The target is a TFIIB-type domain-containing protein from Terriglobia: MKTRKLEIACPQCGSKEVFYSCTPGCCFNHVCSDCGTTFEPATTATGRTAQGIIPPDPLPDATDPTAECARCTSTEVYMTPDGACVCAKCGSLLTLELTEIAPG

The starting binder is an antibody Fv: VH: QVQLVQSGAEVKKPGASVKVSCKASGYTAISSFSNWMRQAPGQGLEWMGWINTLRGDTKYADKFQGRVTFTLDTSISTAYMELSRLRSDDTAVYYCARKNITVDALAYWGQGTLVTVSS VL: DVVMTQSPLSLPVTLGQPASISCRSSQSVVDFRGKDYLHWYLQKPGQSPQLLIYKASNRASGVPDRFSGSGSGTDFTLKISRVEAEDVGVYYCMQDQEPPSTFGQGTKLEIK

Predicted complex (target, then binder):
Amino acid sequence: MKTRKLEIACPQCGSKEVFYSCTPGCCFNHVCSDCGTTFEPATTATGRTAQGIIPPDPLPDATDPTAECARCTSTEVYMTPDGACVCAKCGSLLTLELTEIAPG
Amino acid sequence: QVQLVQSGAEVKKPGASVKVSCKASGYTAISSFSNWMRQAPGQGLEWMGWINTLRGDTKYADKFQGRVTFTLDTSISTAYMELSRLRSDDTAVYYCARKNITVDALAYWGQGTLVTVSS
Amino acid sequence: DVVMTQSPLSLPVTLGQPASISCRSSQSVVDFRGKDYLHWYLQKPGQSPQLLIYKASNRASGVPDRFSGSGSGTDFTLKISRVEAEDVGVYYCMQDQEPPSTFGQGTKLEIK
């Protein structure tokens, strides 16, 4: 199945203008450019798997949203056409949870 | 610049426990999964498991299941590995390591912690 | 568990000469897309391991171009085109396609 890059909506304002910004002093920080909310995505494995995962073309760039697979730790985590979250390395179907980062 | 700094060397008697710390700083392109490996003197590397520093869930290698526990203190960016019921063949250098998320491979390693188990 | 077998285990080399290290896995470490989850590490004396090659053939940041990796599936090779004194240490292959991640026994490279 063809996939697309992760789409993450800001948990505060719902904007899809969300960027990965792992600069020195932060890890997995995602920033909403519309409201400035910062947060970290995490995944949970559902226990189901899919096969024939085709990564996005082009692949996500350095500021596109990213998450890690809860099963195999790969960062090749993408969206299916249905809007589900899937790992392209191990095929795990995942759920995405967002946690707002406390300042500093 | 990512740094993983581990606690100092320890000498233990058989039957005791040891707790090794791994403090992460300077985050850039770093996995949230803190991996643990060990290396007995003159031997190769052995994967012990990981802890997800965002969620706290763990995976342990079967060989260590029931003897190893990973924990976190997120307030100081530190992961811990505790190995119980130590035996002389647990003498090894213990490493924490994390992936560089761009290359999807273990690129960041702590300096290692020597644990010596002797009577 | 996937067994990683390295050859040779001891590799004395004259400075400036090429070196080659073989790694074989007991089962394929390739995913369905053809990516080989086989990595190479160098552990210099008294140091922690450092990543040299990831996914069979990609040099890690800062690794000189005299290092190259090749192979696929179950058979992999690390080559050093011209050995320098700083290359001394133990080389490990590692797979992380099939849990648990496993390492080869290591190849000790020495200058003779």

Binder residues carry H: or L: for the heavy or light chain and are numbered sequentially along each; target residues have no prefix. The site consists mostly of loops. The heavy chain meets Tyr20, Phe28, Glu68, Thr73 and Thr75, while the light chain covers Ile53, Pro55, Glu76, Ala88 and Lys89. All structures and outcomes here are computed, and none comes from an assay. Each design is compared with the reference, the best variant so far, initially the starting binder.

## Design 1: H:Ser31 and H:Ser32

Asparagine goes in place of both H:Ser31 and H:Ser32 in CDR-H1. Both serines hydrogen-bond to Glu68, and H:Ser32 adds a backbone bond to it and rests against Phe28. If these replacements are introduced, predicted binding weakens sharply.

The model gives no reliable pose, so the new contacts are unknown. The longer amides may not fit where small hydroxyls meet Glu68. Both serines stay.

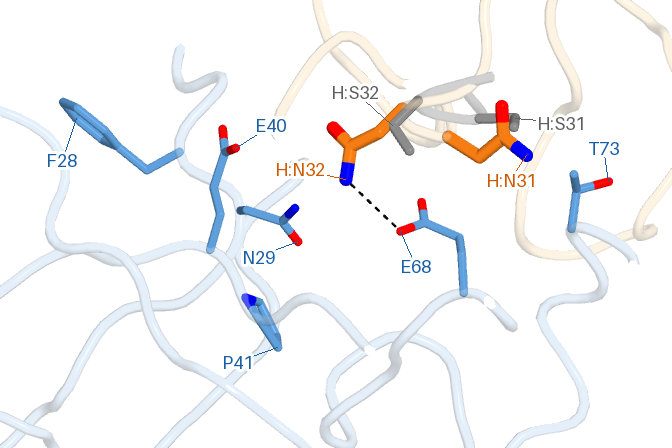
Asparagine in place of H:Ser31 and H:Ser32, with old side chains gray, new ones orange, and target residues, including Phe28 and Glu68, blue. Each close-up shows one of several predicted models, with close polar atoms joined by dashes; the description keeps to bonds found in a majority of the models.

## Design 2: H:Ile30

Leucine goes in place of H:Ile30, which lies against Cys27. With this replacement, the binder is predicted to hold the target about as firmly.

Leucine only grazes Cys27 and Phe28, suggesting that close packing here matters little. The reference stands.

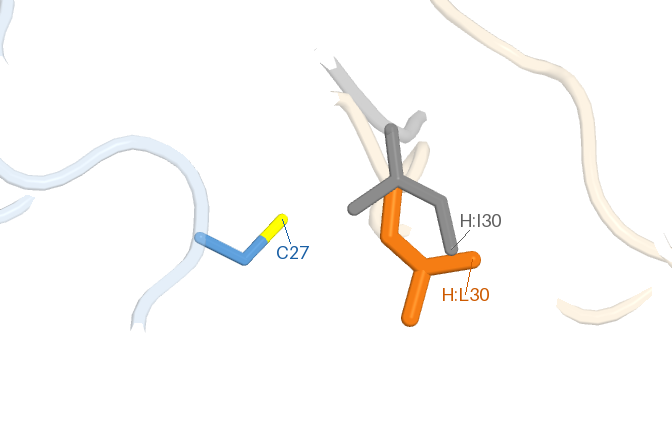
Leucine in place of H:Ile30, with Cys27.

## Design 3: L:Arg33

Valine goes in place of L:Arg33, a CDR-L1 residue that touches Pro55 and Ala88 and forms a salt bridge with Glu76. The computed result for binding is a gain over the reference.

Valine keeps Pro55 and Ala88 and adds Ile53. Elsewhere, H:Asp104 bonds to the Thr75 backbone, and L:Asp31 meets Lys89 while nearing the like-charged Glu76. A compact nonpolar group apparently suits this hydrophobic patch well enough to outweigh the lost bridge. This becomes the reference.

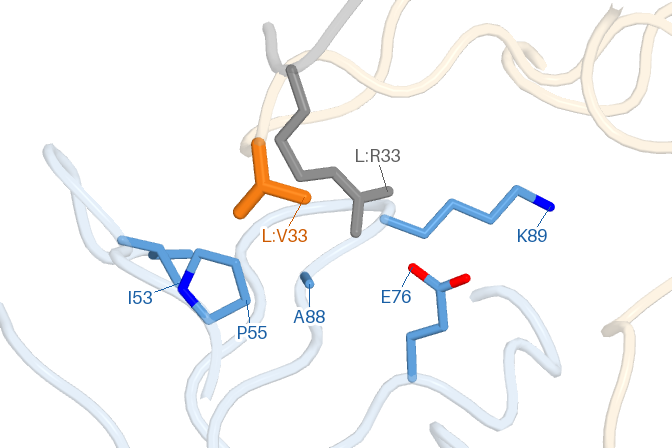
Valine in place of L:Arg33, with Ile53, Pro55, Glu76 and Ala88.

## Design 4: H:Ile30, H:Ser31 and L:Phe32

This design has threonine in place of H:Ile30, aspartate in place of H:Ser31 and leucine in place of L:Phe32. The isoleucine touches Cys27, the serine bonds to Glu68, and the phenylalanine covers Ile53, Cys90 and Gly91. Predicted affinity decreases.

Threonine has no lasting contact, aspartate sits near Glu68, and H:Arg55 loses its bridge to Glu97. Leucine retains Ile53, Cys90 and a backbone bond with Ala88. Repulsion between aspartate and Glu68 is a plausible cause, though it is not isolated. Nothing carries forward.

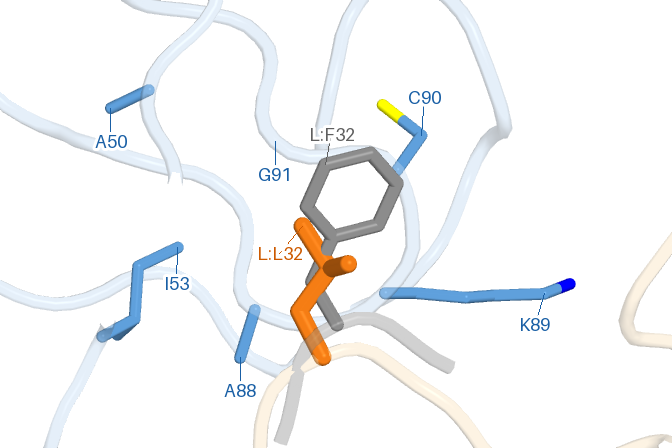
Leucine in place of L:Phe32, with Ile53, Ala88, Cys90 and Gly91.

## Design 5: H:Thr102, L:Tyr37 and L:Pro99

Arginine goes in place of H:Thr102, tryptophan in place of L:Tyr37 and tyrosine in place of L:Pro99. Of the old residues, only L:Tyr37 steadily engages the target, bonding to Glu76 and touching Lys89. Evaluated together, the replacements help modelled binding.

Arginine reaches Ala62 from CDR-H3, and tryptophan lies against Glu76 and Lys89. From CDR-L3, the new tyrosine bonds to the Arg71 backbone and touches Cys72. L:Phe32 loses Ile53. Engaging two idle positions probably explains the gain, and all three replacements enter the reference.

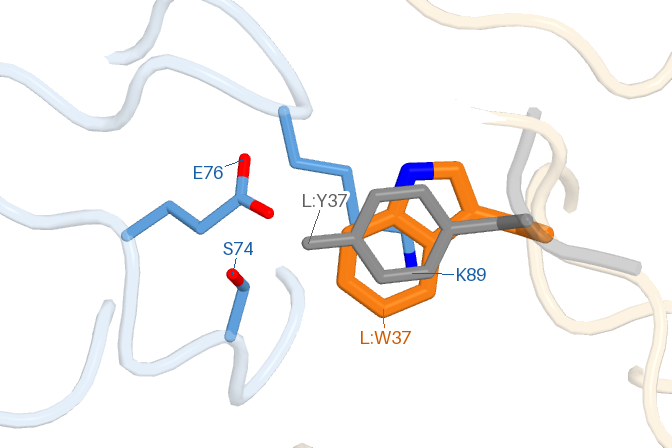
Tryptophan in place of L:Tyr37, with Ser74, Glu76 and Lys89.

## Design 6: H:Leu54 and L:Trp37

The binder takes asparagine in place of H:Leu54, which touches Glu40 from CDR-H2, and tyrosine in place of L:Trp37, which touches Glu76 and Lys89. What follows for predicted binding is no net effect.

Asparagine only brushes Phe28 and Glu40. Tyrosine regains its Glu76 bond and meets Lys89, as L:Phe32 and L:Gln97 now do. The replacements may each be minor, or may cancel. Neither is kept.

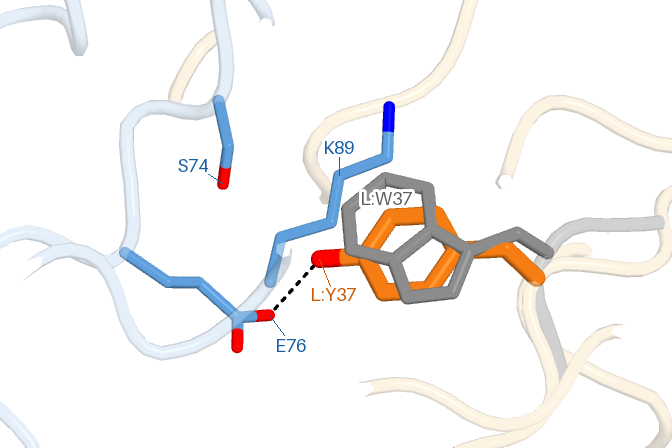
Tyrosine in place of L:Trp37, with Ser74, Glu76 and Lys89.

## Design 7: H:Ile30 and L:Trp37

Threonine in place of H:Ile30, the neighbor of Cys27, accompanies tyrosine in place of L:Trp37, the neighbor of Glu76 and Lys89. If both are introduced, binding is expected to stay about the same.

Threonine skims Tyr20, while tyrosine again bonds to Glu76 and touches Lys89. Either aromatic seems to serve, which points toward H:Arg102, L:Tyr99 or both for the gain in design 5. The reference is unchanged.

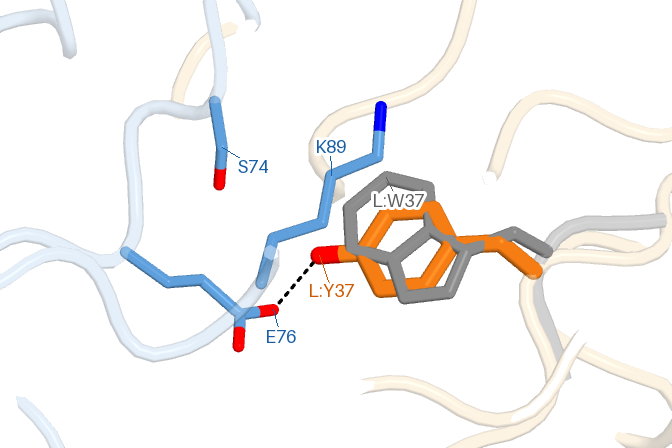
Tyrosine in place of L:Trp37, shown with Glu76 and Lys89.

## Design 8: H:Ile30

Threonine in place of H:Ile30 is now the sole replacement, altering the side chain that meets Cys27. With it, the modelled binder holds the target about as firmly.

Threonine makes only glancing contact with Tyr20, and H:Tyr27 picks up Cys27. This tolerance makes threonine an unlikely cause of the loss in design 4. Isoleucine stays.

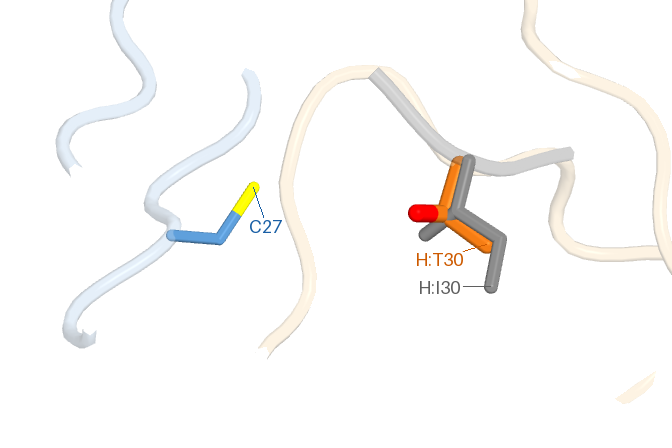
Threonine in place of H:Ile30, with Cys27.

## Design 9: H:Ile101, H:Arg102 and L:Tyr99

Phenylalanine goes in place of H:Ile101, methionine in place of H:Arg102 and isoleucine in place of L:Tyr99. H:Ile101 nestles among Tyr20, Phe28 and Thr75, the arginine touches Ala62, and the tyrosine engages Arg71 and Cys72. The computed result for binding is a loss relative to the reference.

Phenylalanine keeps the old contacts and adds Thr66, and methionine keeps Ala62, but the new isoleucine scarcely reaches Arg71. Losing the tyrosine's bond and packing may be responsible, although crowding by phenylalanine or removal of the charge could contribute. None is retained.

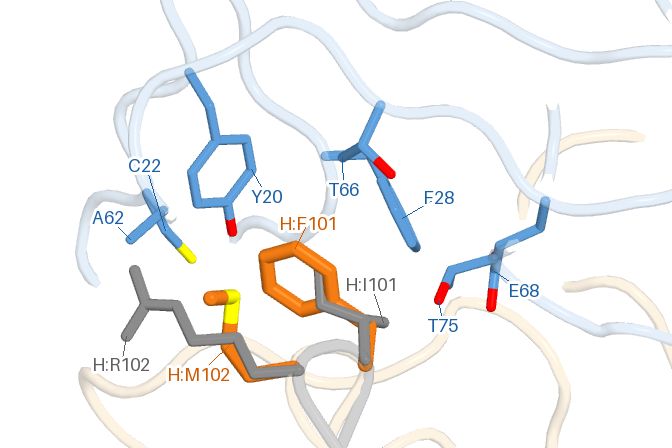
Phenylalanine in place of H:Ile101 and methionine in place of H:Arg102, with Tyr20, Phe28, Ala62, Thr66 and Thr75.

## Design 10: H:Tyr27 and L:Phe32

Methionine goes in place of H:Tyr27 and leucine in place of L:Phe32. In the current reference, the tyrosine touches Pro24 and the phenylalanine has no stable contact. Predicted affinity increases.

Methionine lightly brushes Gly25, Cys26 and Cys27, while leucine settles against Lys89 and Cys90. The smaller leucine may fit this loop better, but it also appears in the weaker design 4, and its share here is not isolated. Both replacements join the reference.

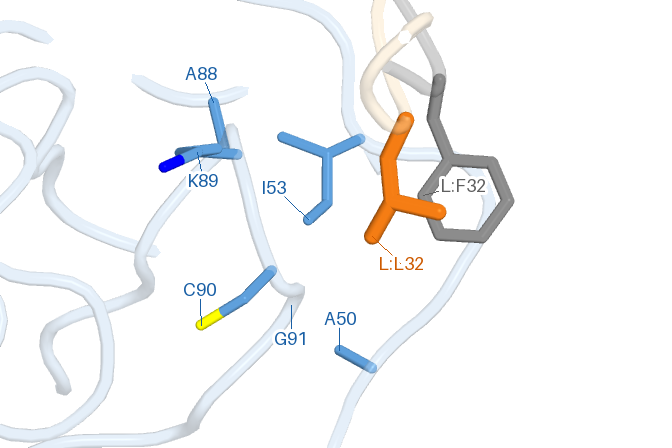
Leucine in place of L:Phe32, with Ala88, Lys89 and Cys90.

## Design 11: H:Met27, H:Ser32 and L:Val33

This design has tyrosine in place of H:Met27, proline in place of H:Ser32 and methionine in place of L:Val33. The old residues respectively skim the Cys26 loop, bond to Glu68, and cover Ile53, Pro55 and Ala88. Evaluated together, the replacements badly hurt modelled binding.

Proline touches Phe28 but makes no bond to Glu68. Tyrosine grazes Cys22, Thr23 and Cys26, methionine misses Ile53, and L:Leu32 loses Cys90. The missing Glu68 bonds are the likeliest cause. The reference stands.

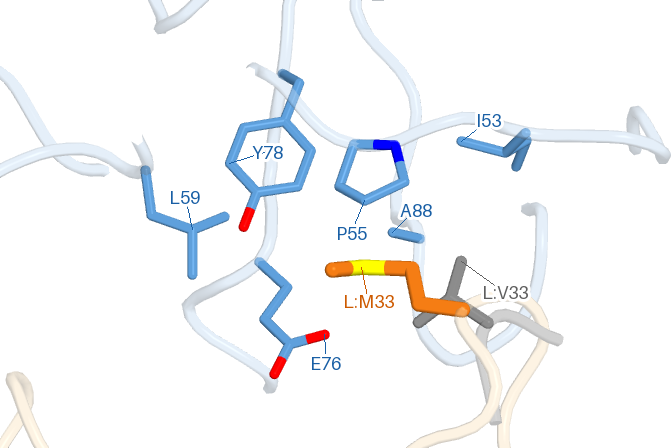
Methionine in place of L:Val33, with Ile53, Pro55 and Ala88.

## Design 12: H:Arg55, H:Ile101 and L:Asp31

The binder takes serine in place of H:Arg55, leucine in place of H:Ile101 and serine in place of L:Asp31. The arginine engages Ala42, Thr44 and Glu97; the isoleucine meets Tyr20, Phe28 and Thr75; the aspartate touches Lys89 near Glu76. What follows for predicted binding is impairment.

H:Ser55 has no lasting contact, while L:Ser31 keeps Lys89. Leucine holds Thr75 but trades Tyr20 and Phe28 for Glu68, so isoleucine's branching may suit those rings better. Nothing carries forward.

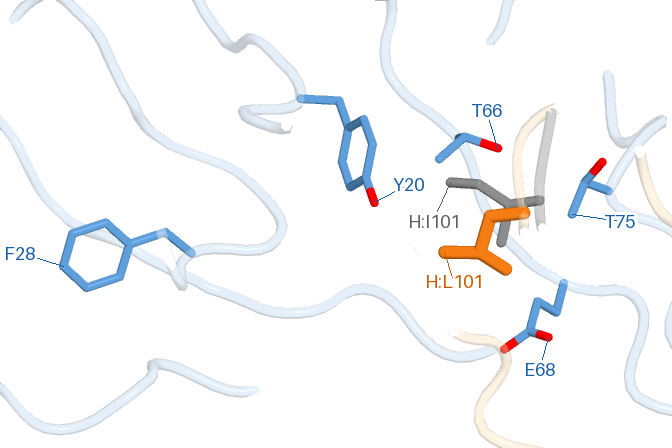
Leucine in place of H:Ile101, with Tyr20, Phe28, Glu68 and Thr75.

## Design 13: H:Arg55

Serine in place of H:Arg55 is tested alone. The arginine touches Ala42, hydrogen-bonds to Thr44 and forms a salt bridge with Glu97. If serine is introduced, predicted binding stays about the same.

All those contacts vanish, so they apparently bring little net benefit, perhaps because water serves the polar groups as well. The loss in design 12 therefore probably involves its other replacements. Arginine stays.

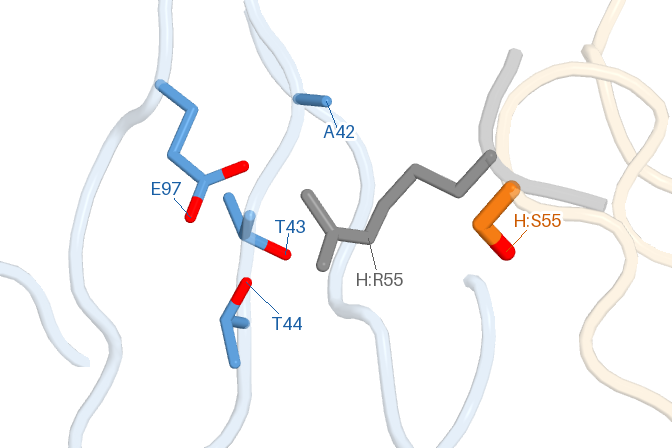
Serine in place of H:Arg55, with Ala42, Thr44 and Glu97.

## Design 14: H:Ser32

Proline goes in place of H:Ser32, which bonds to Glu68 through both backbone and side chain. With this replacement alone, the binder is predicted to hold the target far less firmly.

Proline merely rests on Glu68, having neither a hydroxyl nor a backbone NH to donate, and L:Lys35 loses its packing against Glu76. The missing donors likely explain the drop, and this replacement could account for design 11 too. Serine remains.

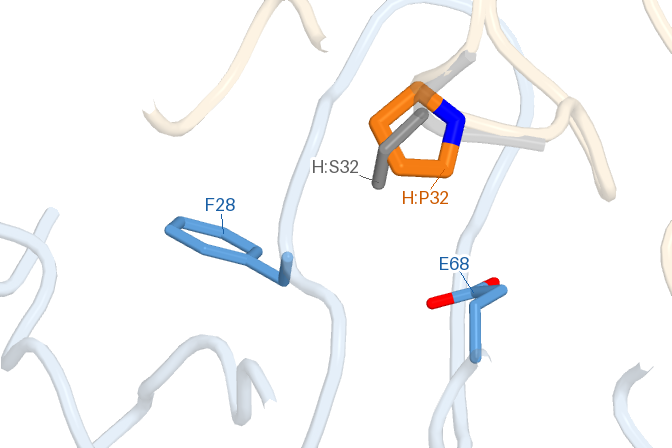
Proline in place of H:Ser32, with Phe28 and Glu68.

## Design 15: L:Leu32 and L:Gln97

Tyrosine goes in place of L:Leu32, which lies against Lys89 and Cys90, and arginine in place of L:Gln97, which just reaches Lys89. The computed result for binding is a loss relative to the reference.

Tyrosine covers Ile53, Cys90 and Gly91, and arginine grazes Lys89. L:Trp37 gains contact with Glu76, and L:Asp96 a bridge to Lys89. These contacts do not readily explain the loss, though added positive charge near Lys89 may be unfavorable. Neither is kept.

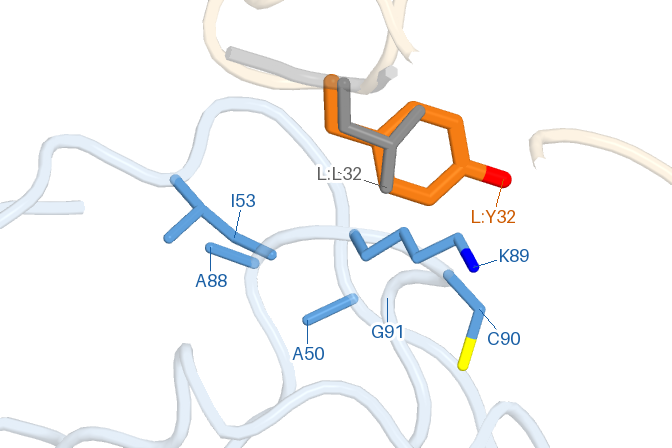
Tyrosine in place of L:Leu32, with Ile53, Lys89, Cys90 and Gly91.

## Design 16: L:Lys35

Tyrosine goes in place of L:Lys35, which lies along Glu76 and forms a salt bridge with it. Predicted affinity is roughly maintained.

Tyrosine preserves the packing without the charge, and H:Thr28 gains a bond to the Cys22 backbone. The bridge appears dispensable, or its loss is offset. The reference keeps lysine.

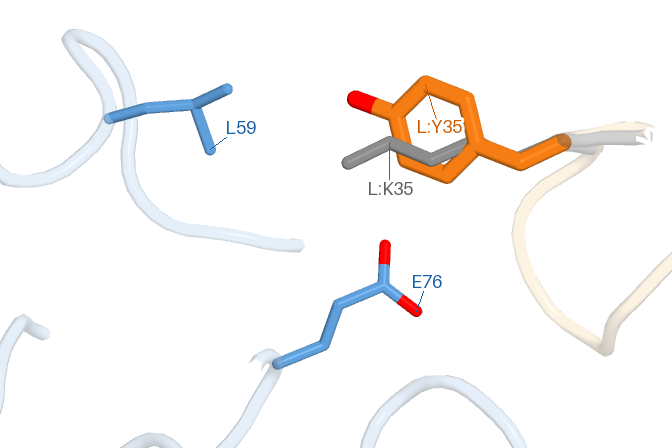
Tyrosine in place of L:Lys35, with Leu59 and Glu76.

## Design 17: H:Lys99

Leucine goes in place of H:Lys99, a CDR-H3 residue that hydrogen-bonds to Thr73 while sitting near the like-charged Lys89. On evaluation, the replacement severely hurts modelled binding.

Leucine finds no stable contact and the pose shifts. H:Asp104 loses its Ser74 bond, H:Arg55 its packing on Ala42, and L:Lys35 its packing on Glu76. The lysine seems to help position the whole interface, outweighing any repulsion, and it stays.

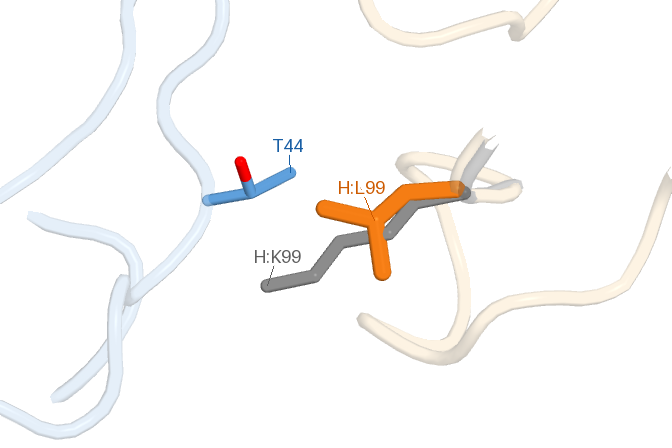
Leucine in place of H:Lys99, with the old binder laid onto the new pose and Thr44 drawn.

## What the predictions favor

Design 10 is the best overall, with a confidently modelled interface and far better predicted binding than the start. It carries H:Met27, H:Arg102, L:Leu32, L:Val33, L:Trp37 and L:Tyr99.

Its sequence is: VH: QVQLVQSGAEVKKPGASVKVSCKASGMTAISSFSNWMRQAPGQGLEWMGWINTLRGDTKYADKFQGRVTFTLDTSISTAYMELSRLRSDDTAVYYCARKNIRVDALAYWGQGTLVTVSS VL: DVVMTQSPLSLPVTLGQPASISCRSSQSVVDLVGKDWLHWYLQKPGQSPQLLIYKASNRASGVPDRFSGSGSGTDFTLKISRVEAEDVGVYYCMQDQEYPSTFGQGTKLEIK

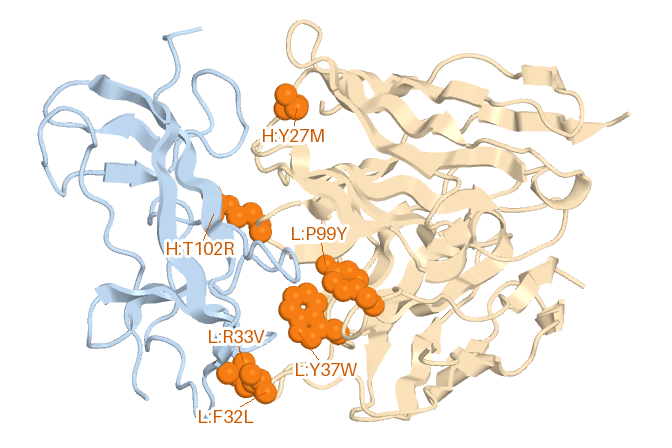
The final complex, with the target pale blue, the binder pale orange, and side chains that differ from the start as orange spheres.

The predictions most clearly favor two polar anchors: serine at H:32, donating backbone and side-chain bonds to Glu68, and lysine at H:99, bonding to Thr73. They also favor compact, nonpolar valine at L:33 against Ile53, Pro55 and Ala88.

Less certain, because the replacements come in groups, are preferences for serine at H:31, isoleucine at H:101 against Tyr20 and Phe28, arginine at H:102 reaching Ala62, tyrosine at L:99 bonding to the Arg71 backbone, and leucine at L:32 together with methionine at H:27. Either tyrosine or tryptophan serves at L:37, and H:30, H:55 and L:35 tolerate the alternatives tried, even where a salt bridge is lost.

The predictions argue most strongly against proline at H:32, paired asparagines at H:31 and H:32, and leucine at H:99, and more tentatively against an acidic side chain beside Glu68.